Biochemist: The target is the KANL3/Tex30 alpha/beta hydrolase-like domain-containing protein: MLAAGEAGLVDGLLLLSYPLHPPGRPSELRTAHLPKLTAPTVFAHGSRDPFGSLEEIEAARTLIAAPTSLVAVRGAGHDLFRVPRRAGADVAAEIVAAFLGLVG

The starting antibody Fv, with heavy (HC) and light (LC) chains each numbered sequentially, is: VH: QVQLVQSGAEVRKPGASVTVSCKTSGYNFLKHNIVWVRQAPGQGLEWMGVIDISINQKYFAQKFKGRVTLTRDTSTSTVFMELSSLRSDDTAIYYCARELGYDDNGRYVEAFDFWGQGTLVTVSS VL: DIVMTQSPLSLPVTPGEAASISCRSSQSLVDDDGNAYLDWYLQKPGQSPQLLIYLASKRFTGVPHRFSGSGSGTEFTLKISRVEAEDVGVYYCMQSFDDPTFGQGTKVEIK

Here is the predicted structure of the unmutated complex.
Amino acid sequence: MLAAGEAGLVDGLLLLSYPLHPPGRPSELRTAHLPKLTAPTVFAHGSRDPFGSLEEIEAARTLIAAPTSLVAVRGAGHDLFRVPRRAGADVAAEIVAAFLGLVG
Amino acid sequence: QVQLVQSGAEVRKPGASVTVSCKTSGYNFLKHNIVWVRQAPGQGLEWMGVIDISINQKYFAQKFKGRVTLTRDTSTSTVFMELSSLRSDDTAIYYCARELGYDDNGRYVEAFDFWGQGTLVTVSS
Amino acid sequence: DIVMTQSPLSLPVTPGEAASISCRSSQSLVDDDGNAYLDWYLQKPGQSPQLLIYLASKRFTGVPHRFSGSGSGTEFTLKISRVEAEDVGVYYCMQSFDDPTFGQGTKVEIK
């Protein structure tokens, strides 16, 4: 989990490949802390990530009271920057753009 | 019983648009992406694009980018494919198909496990 | 795009014989975790394609055990241990490592 802010100065939170559950055990959700998050939060998540589906991440981000968004990286597994036809820098730029857009 | 039922055959003139629907049943619509594949007469199979139903994101083969629109209606579990600026070489059977989805190891499998019956679209002047 | 090349394109068989279809990709279909994104489909005459094998070697639910897939990297094979009359049709390999692309198809027919 990557945090990008401090208490009293609301920046944002960037969650790269959030490990929502163990592979093959989707009912074992790691969501207990999500309702406690108060900063704008961006999820960046691969479509092949065994630690959570894009649908599961979409549902999980609704637990956060602050504004959220999801950057879906088609073809990426748990390593977001290893995709068949995209340079890792292009993936990173998309994530940074979404983060800056959300936090303002 | 997983089913994908497509709308009926269509005839169009060059330059027009066509929309083919794909109504799904027998599974959780949000858990599986829907792809579109076409087959020209006597030819092989050609992938056109995919819609991630859960997040409403779309990805297209480069050849079709700008001409294909994919939409979903979650209340009816239906996907729609619109192909615009039709040409005679767009004459084909258009299939919707479902991606297999997550396996027991939590890996998302992009094989197409269930297919619609196909919709013939004929483009002629 | 990843080019998929099947051979043979036509495969006449006698019922009860084994059949083998090969598929070659223009680049590796294996990710860093060792998954091979290669699937096999059968399109019987007048029907939609149906999935036989996914992830190179995994048999889809309900597919007879006479169908088996093997291979990795850029070379893949579908084998039918004893061809039955119902196995006639066109077999396609497909890669989903990148935007999906299909092989040209292999027409299997009874001679």
């Amino acid at each position: 989990m990557l945090a990008a802010g401090e208490a009293g100065l609301v920046d944002g939170l960037l969650l790269l490949s959030y490990p929502l559950h163990p592979p093959g055990r989707p009912s074992e959700l790691r969501t207990a802390h999500l309702p406690k998050l108060t900063a704008p939060t961006v999820f960046a998540h691969g479509s092949r990530d065994p630690f959570g589906s894009l649908e599961e991440i979409e549902a999980a981000r609704t637990l956060i009271a602050a504004p959220t968004s999801l950057v879906a990286v088609r073809g990426a597994g748990h390593d977001l920057f290893r995709v068949p036809r995209r340079a890792g820098a292009d993936v990173a730029a998309e994530i940074v753009a979404a983060f800056l857009g959300l936090v303002g | 019983q997983v089913q994908l039922v497509q709308s009926g055959a269509e005839v169009r003139k060059p330059g027009a648009s066509v929309t083919v629907s794909c109504k799904t049943s027998g599974y959780n619509f949000l858990k599986h992406n829907i792809v579109w594949v076409r087959q020209a007469p006597g030819q092989g199979l050609e992938w056109m694009g995919v819609i991630d139903i859960s997040i409403n994101q779309k990805y297209f083969a480069q050849k079709f980018k700008g001409r294909v629109t994919l939409t979903r209606d979650t209340s009816t579990s239906t996907v729609f494919m619109e192909l615009s600026s039709l040409r005679s070489d767009d004459t084909a059977i258009y299939y919707c198909a479902r991606e297999l989805g997550y396996d027991d190891n939590g890996r998302y499998v992009e094989a197409f496990d269930f297919w619609g019956q196909g919709t013939l679209v004929t483009v002629s002047s | 795009d990843i080019v998929m090349t099947q051979s043979p394109l036509s495969l006449p068989v006698t019922p009860g014989e084994a059949a083998s279809i090969s598929c070659r990709s223009s680049q590796s279909l294996v990710d860093d975790d060792g998954n091979a994104y290669l699937d096999w489909y059968l399109q019987k005459p007048g029907q939609s394609p149906q999935l036989l094998i996914y992830l190179a070697s995994k048999r889809f639910t309900g597919v007879p055990h006479r169908f088996s897939g093997s291979g990795s990297g850029t070379e893949f094979t579908l084998k039918i241990s004893r061809v039955e009359a119902e196995d006639v049709g066109v077999y396609y390999c497909m890669q989903s490592f990148d935007d999906p692309t299909f092989g040209q198809g292999t027409k299997v027919e009874i001679k």

Structural biologist: All structures and effects on binding here are computed, not measured.

Biochemist: What happens with HC Y59R in CDR-H2 and LC D32W in CDR-L1?

Structural biologist: The starting design has no reliable placement on the target, so neither original residue has known partners. Predicted affinity decreases. The mutant's placement is also uncertain, leaving no structural explanation.

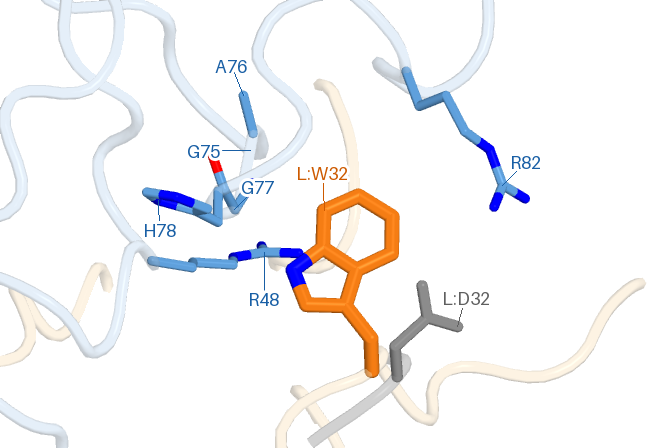
LC D32W near target R48 and R82, with the old binder overlaid on the new pose, the old side chain gray, the new orange and target residues blue. Throughout, dashed lines are the polar contacts of just the one model drawn; the text goes by what most predictions agree on, which may be fewer bonds.

Biochemist: And HC Y59M with LC F97Q in CDR-L3?

Structural biologist: Again the original contacts are unknown. This is a poorer predicted binder than the start, and its docking is too doubtful to show why.

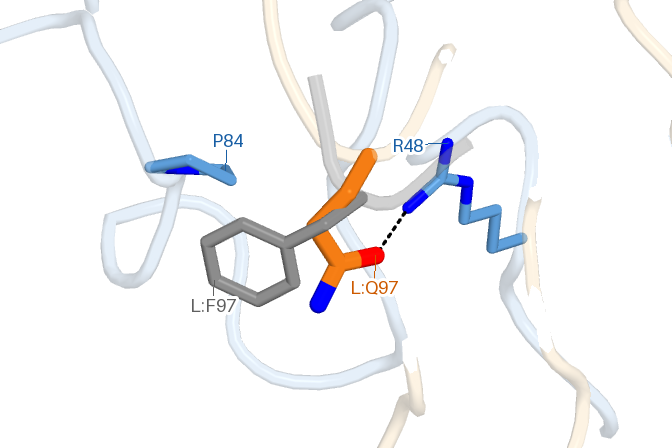
LC F97Q with target R48 and P84.

Biochemist: What about LC S96L and D99N, both in CDR-L3?

Structural biologist: Neither original residue has an assignable partner. Predicted affinity is essentially unchanged, and the binding mode remains unresolved.

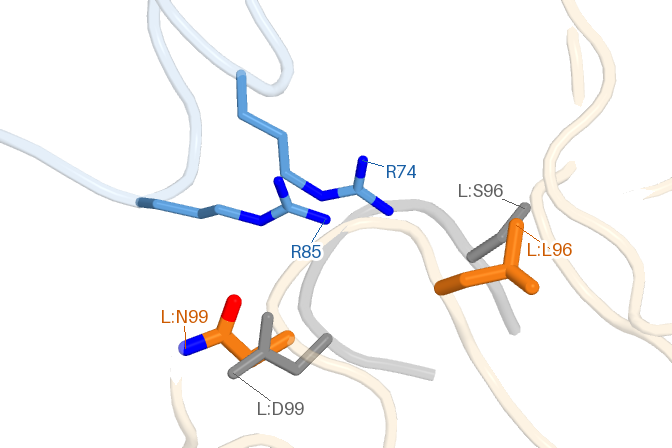
LC S96L and D99N with target R74 and R85.

Biochemist: Suppose HC D52Y in CDR-H2 joins LC F97L and D99Y.

Structural biologist: Starting from that same unresolved complex, predicted affinity increases greatly, making this mutant the incumbent. A defined interface appears. HC Y52 lies against target S47, L54 and R74, and hydrogen-bonds to R74. LC Y99 also meets R74, while LC L97 touches target P84 and forms a backbone hydrogen bond with target R48. Tyrosines plausibly suit arginine by offering both a flat face and a hydroxyl, but no single substitution can take the credit.

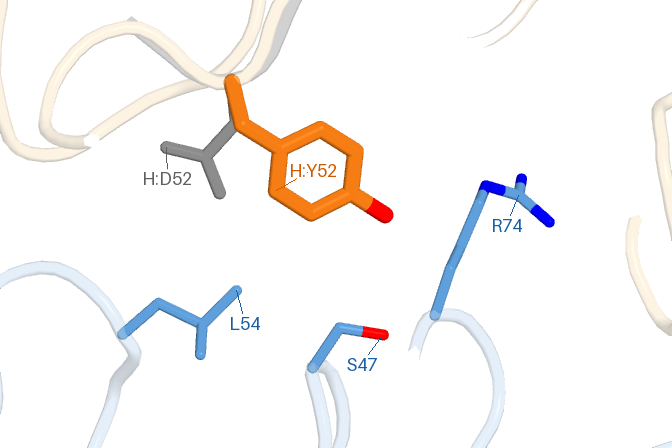
HC D52Y with target S47, L54 and R74.

Biochemist: On that background, what do HC G106Y in CDR-H3 and LC V30L in CDR-L1 do?

Structural biologist: HC G106 grazes target G24 and P50, and LC V30 has no consistent partner. The mutant is a better predicted binder, so both substitutions carry forward. HC Y106 rests on target G24, and LC framework residue I2 gains contact with target R85. The ring may cover backbone that glycine leaves exposed, though LC L30, still without a partner, could help indirectly.

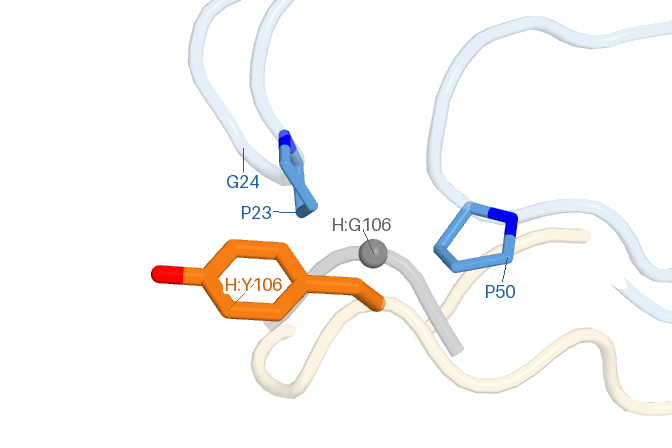
HC G106Y with target P23, G24 and P50.

Biochemist: How about HC V50I, Y52L and Y108I?

Structural biologist: HC V50 skims target R74, HC Y52 engages target S47, L54 and R74, and HC Y108 leans on target R48. Predicted affinity decreases sharply against the incumbent. HC I50 still skims R74, and HC I108 reaches R48 and target S53, but HC L52 only brushes L54. Losing the ring and hydrogen bond at HC 52 is a likely cause, although neighboring contacts shift too.

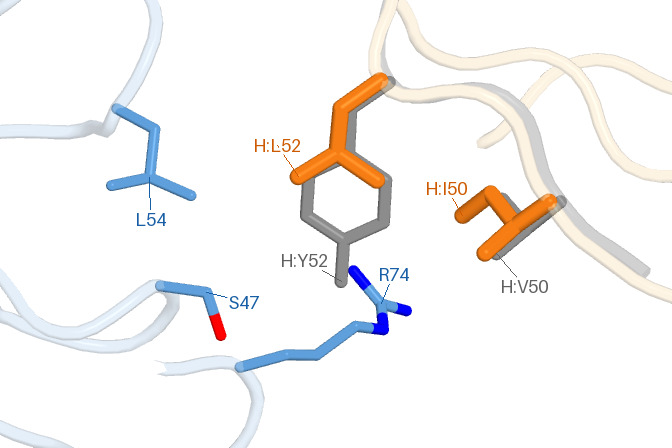
HC Y52L and V50I with target S47, L54 and R74.

Biochemist: What of HC Y59E and Y106L with LC Q27W?

Structural biologist: HC Y59 contacts target R74, HC Y106 covers target G24, and LC Q27 hydrogen-bonds to target R85. The result is a poorer predicted binder. HC E59 stays against R74, HC L106 spans target P23 and G24, and HC E99 gains a salt bridge to R74. However, LC W27 touches R85 without hydrogen-bonding, and HC Y52 leaves target S47. Those losses may outweigh the gains.

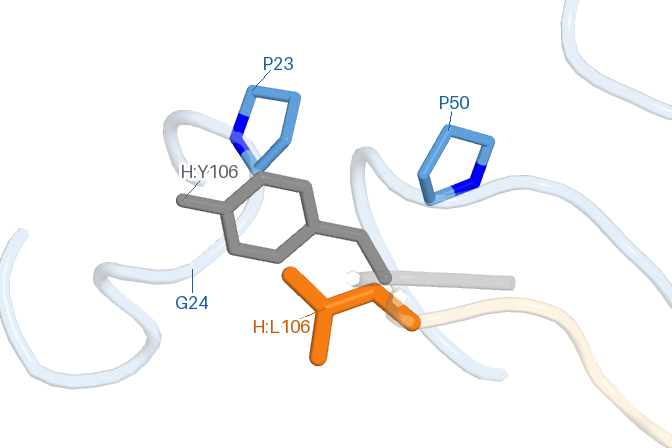
HC Y106L with target P23, G24 and P50.

Biochemist: And HC Y106R with LC D32R and Y99H?

Structural biologist: In the incumbent, HC Y106 sits on target G24, LC D32 forms a salt bridge with target R82, and LC Y99 lies along target R74. There is a large decrease in predicted affinity. HC R106 keeps the G24 contact, but LC H99 hardly reaches R74, and LC R32 puts positive charge beside R82. Turning attraction into repulsion probably hurts on this arginine-rich surface.

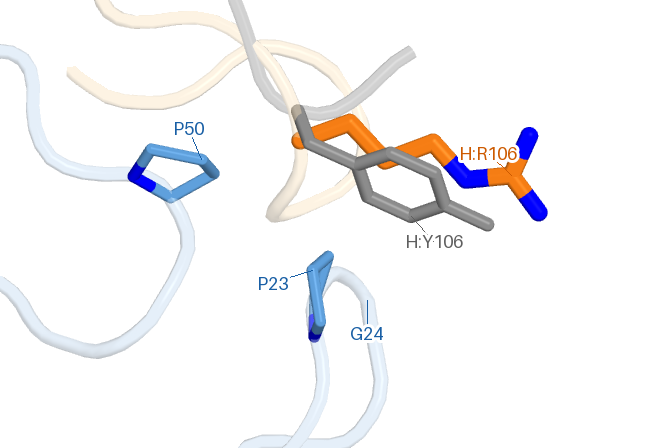
HC Y106R with target P23, G24 and P50.

Biochemist: What follows from HC Y52F, Y59P and Y106G?

Structural biologist: The first two tyrosines flank target R74, and the third covers target G24. This mutant is a much poorer predicted binder and has no dependable docking. Phenylalanine lacks the hydrogen-bonding hydroxyl, and proline may distort CDR-H2. An earlier incumbent docks with HC G106, so that reversion alone seems an unlikely explanation.

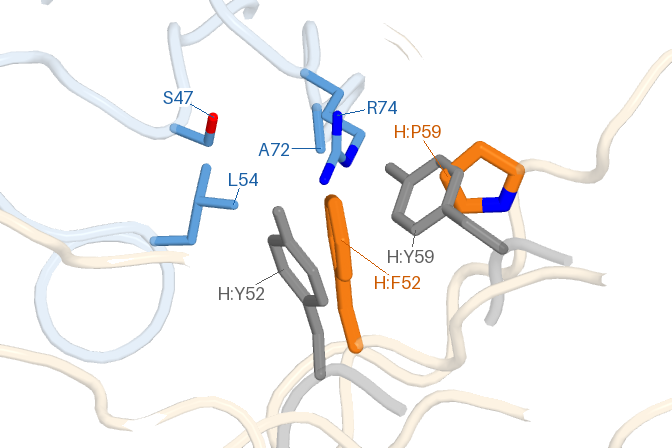
HC Y52F and Y59P with target S47, L54, A72 and R74.

Biochemist: What about HC Y106W with LC S96M?

Structural biologist: HC Y106 touches target G24, and LC S96 has a backbone hydrogen bond with target R48. Predicted affinity holds about level, so the incumbent stays. HC W106 spreads over target P23, G24 and P26, and LC M96 keeps the backbone bond. Meanwhile, LC L97 loses its bond to R48 and HC I55 leaves target L54, perhaps offsetting the wider coverage.

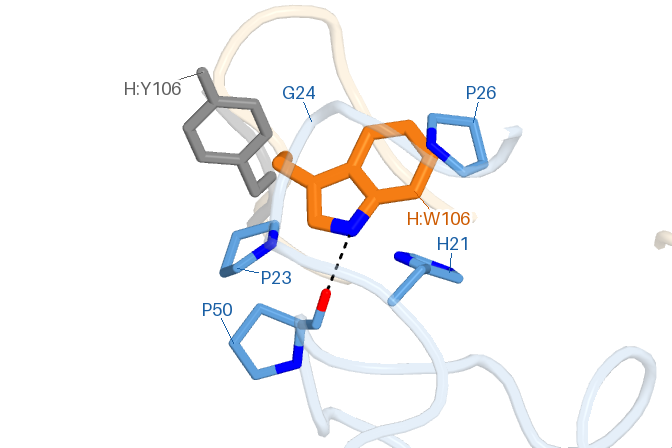
HC Y106W with target P23, G24 and P26.

Biochemist: And HC Y59D with Y102W in CDR-H3?

Structural biologist: HC Y59 adjoins target R74, while HC Y102 touches target D49 and S53 and hydrogen-bonds to the D49 backbone. Predicted affinity decreases markedly. HC W102 contacts target R48, D49, P50 and S53, but the hydrogen bond is gone. HC D59 scarcely reaches R74, and HC Y52 and LC Y99 no longer rest against it. Dismantling that tyrosine cluster may cost more than the larger ring supplies.

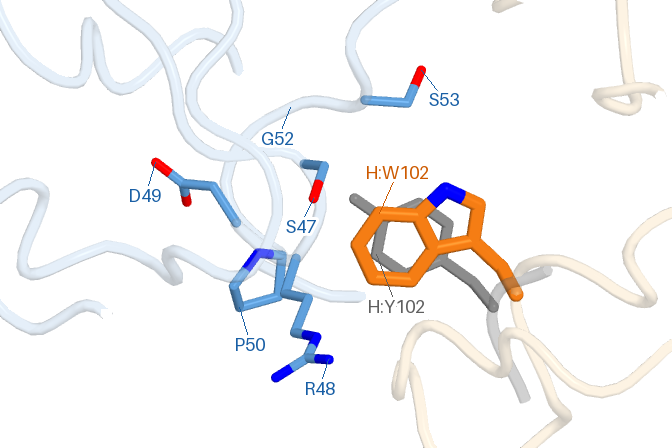
HC Y102W with target R48, D49, P50 and S53.

Biochemist: How do HC S54A and R107H fare?

Structural biologist: HC S54 sits against target E55, and HC R107 has no lasting partner. We get a better predicted binder, which becomes the incumbent. HC A54 still meets E55 and HC H107 remains free of the target, so contacts don't explain the gain. Less positive charge near the target's arginines might help.

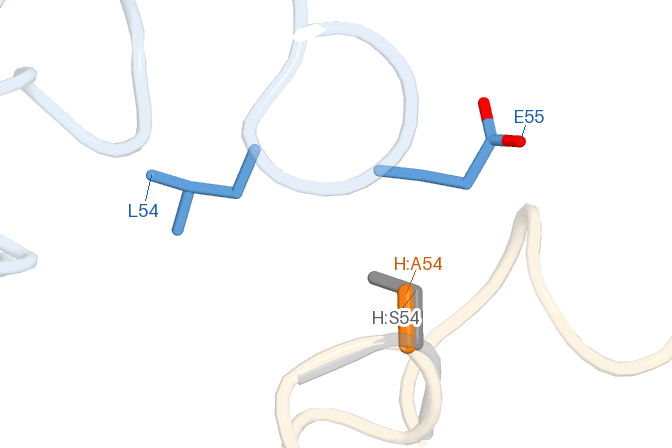
HC S54A with target L54 and E55.

Biochemist: What about HC L30Y in CDR-H1 with Y102N?

Structural biologist: HC L30 just grazes target E55, and HC Y102 holds target D49 and S53. Relative to the new incumbent, predicted affinity decreases. HC Y30 remains marginal, while HC N102 merely brushes S53. Asparagine is probably too short to reproduce the tyrosine's backbone hydrogen bond.

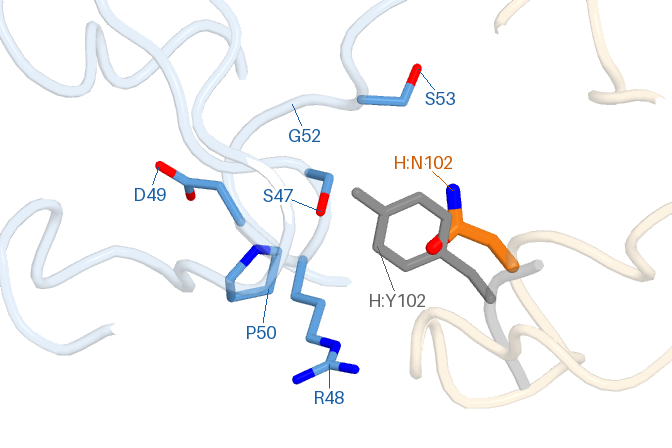
HC Y102N with target D49 and S53.

Biochemist: And HC Y106G and E110Y with LC D98Y?

Structural biologist: HC Y106 now covers target P23 and G24, while HC E110 and LC D98 form salt bridges with target R48 and R85, respectively. The mutant is a far poorer predicted binder, and its placement becomes uncertain. Removing those acids likely matters, and suggests that tyrosine does not suit every arginine-facing position.

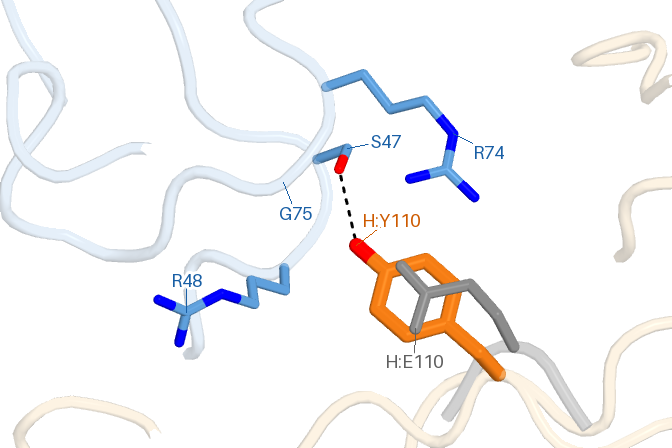
HC E110Y with target R48 and R74.

Biochemist: What happens with HC Y52L and Y106M?

Structural biologist: HC Y52 engages target S47, L54 and R74, and HC Y106 covers target P23 and G24. Predicted affinity decreases steeply. HC M106 keeps those contacts and adds target P50, and HC E110 gains a salt bridge to R74, but HC L52 only skirts L54 and R74. Every mutant replacing HC Y52 fares much worse, which implicates that tyrosine, though it is never replaced alone.

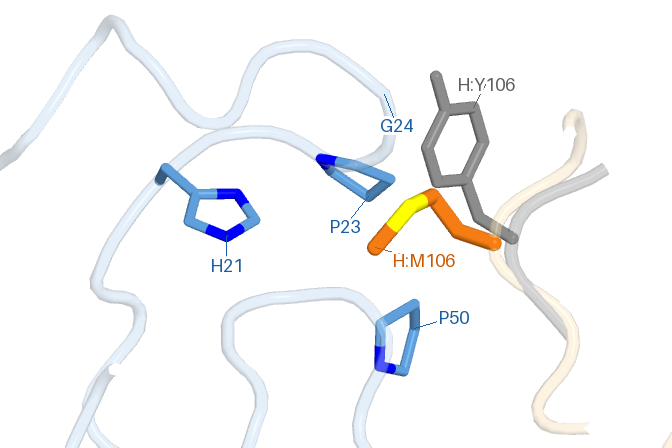
HC Y106M with target P23, G24 and P50.

Biochemist: What about HC K31R and E110L with LC Y37M?

Structural biologist: HC K31 forms a salt bridge with target E55, while HC E110 pairs with target R48 and LC Y37 lies against it. This is a much poorer predicted binder, with no trustworthy binding mode. HC R31 preserves the charge, so stripping the acid and ring from R48 is the likelier cause.

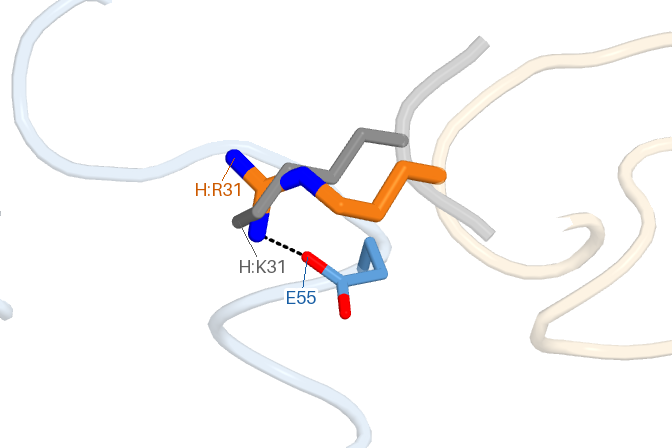
HC K31R with target E55.

Biochemist: Which design comes out best overall?

Structural biologist: The incumbent carrying HC D52Y, S54A, G106Y and R107H with LC V30L, F97L and D99Y. It has a confidently modelled interface and is a far better predicted binder than the start.

Its sequence is: VH: QVQLVQSGAEVRKPGASVTVSCKTSGYNFLKHNIVWVRQAPGQGLEWMGVIYIAINQKYFAQKFKGRVTLTRDTSTSTVFMELSSLRSDDTAIYYCARELGYDDNYHYVEAFDFWGQGTLVTVSS VL: DIVMTQSPLSLPVTPGEAASISCRSSQSLLDDDGNAYLDWYLQKPGQSPQLLIYLASKRFTGVPHRFSGSGSGTEFTLKISRVEAEDVGVYYCMQSLDYPTFGQGTKVEIK

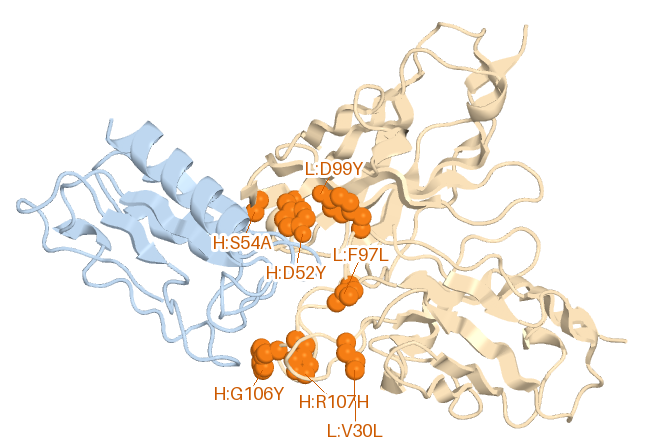
The final complex, with the target pale blue, the binder pale orange and side chains that differ from the start as orange spheres.

Biochemist: So what does this target want from a binder?

Structural biologist: The predictions favor tyrosines and acids around its loop arginines. Target R74 takes tyrosines at HC 52, HC 59 and LC 99. Target R48 takes an acid at HC 110, rings at HC 108 and LC 37, and backbone hydrogen bonds with CDR-L3. Target R82 and R85 pair with LC D32 and D98, with LC Q27 also bonding to R85.

Elsewhere, the models favor a tyrosine at HC 102 for the target's D49 backbone and an aromatic at HC 106 over target P23 and G24. HC K31, A54 and I55 meet the target helix bearing L54, E55 and E58.

Since substitutions come in groups, individual roles remain inferences. Still, the predictions argue against replacing HC Y52 or Y102, removing the salt-bridging acids, facing target R82 with positive charge, or trading hydrogen bonds for bulk.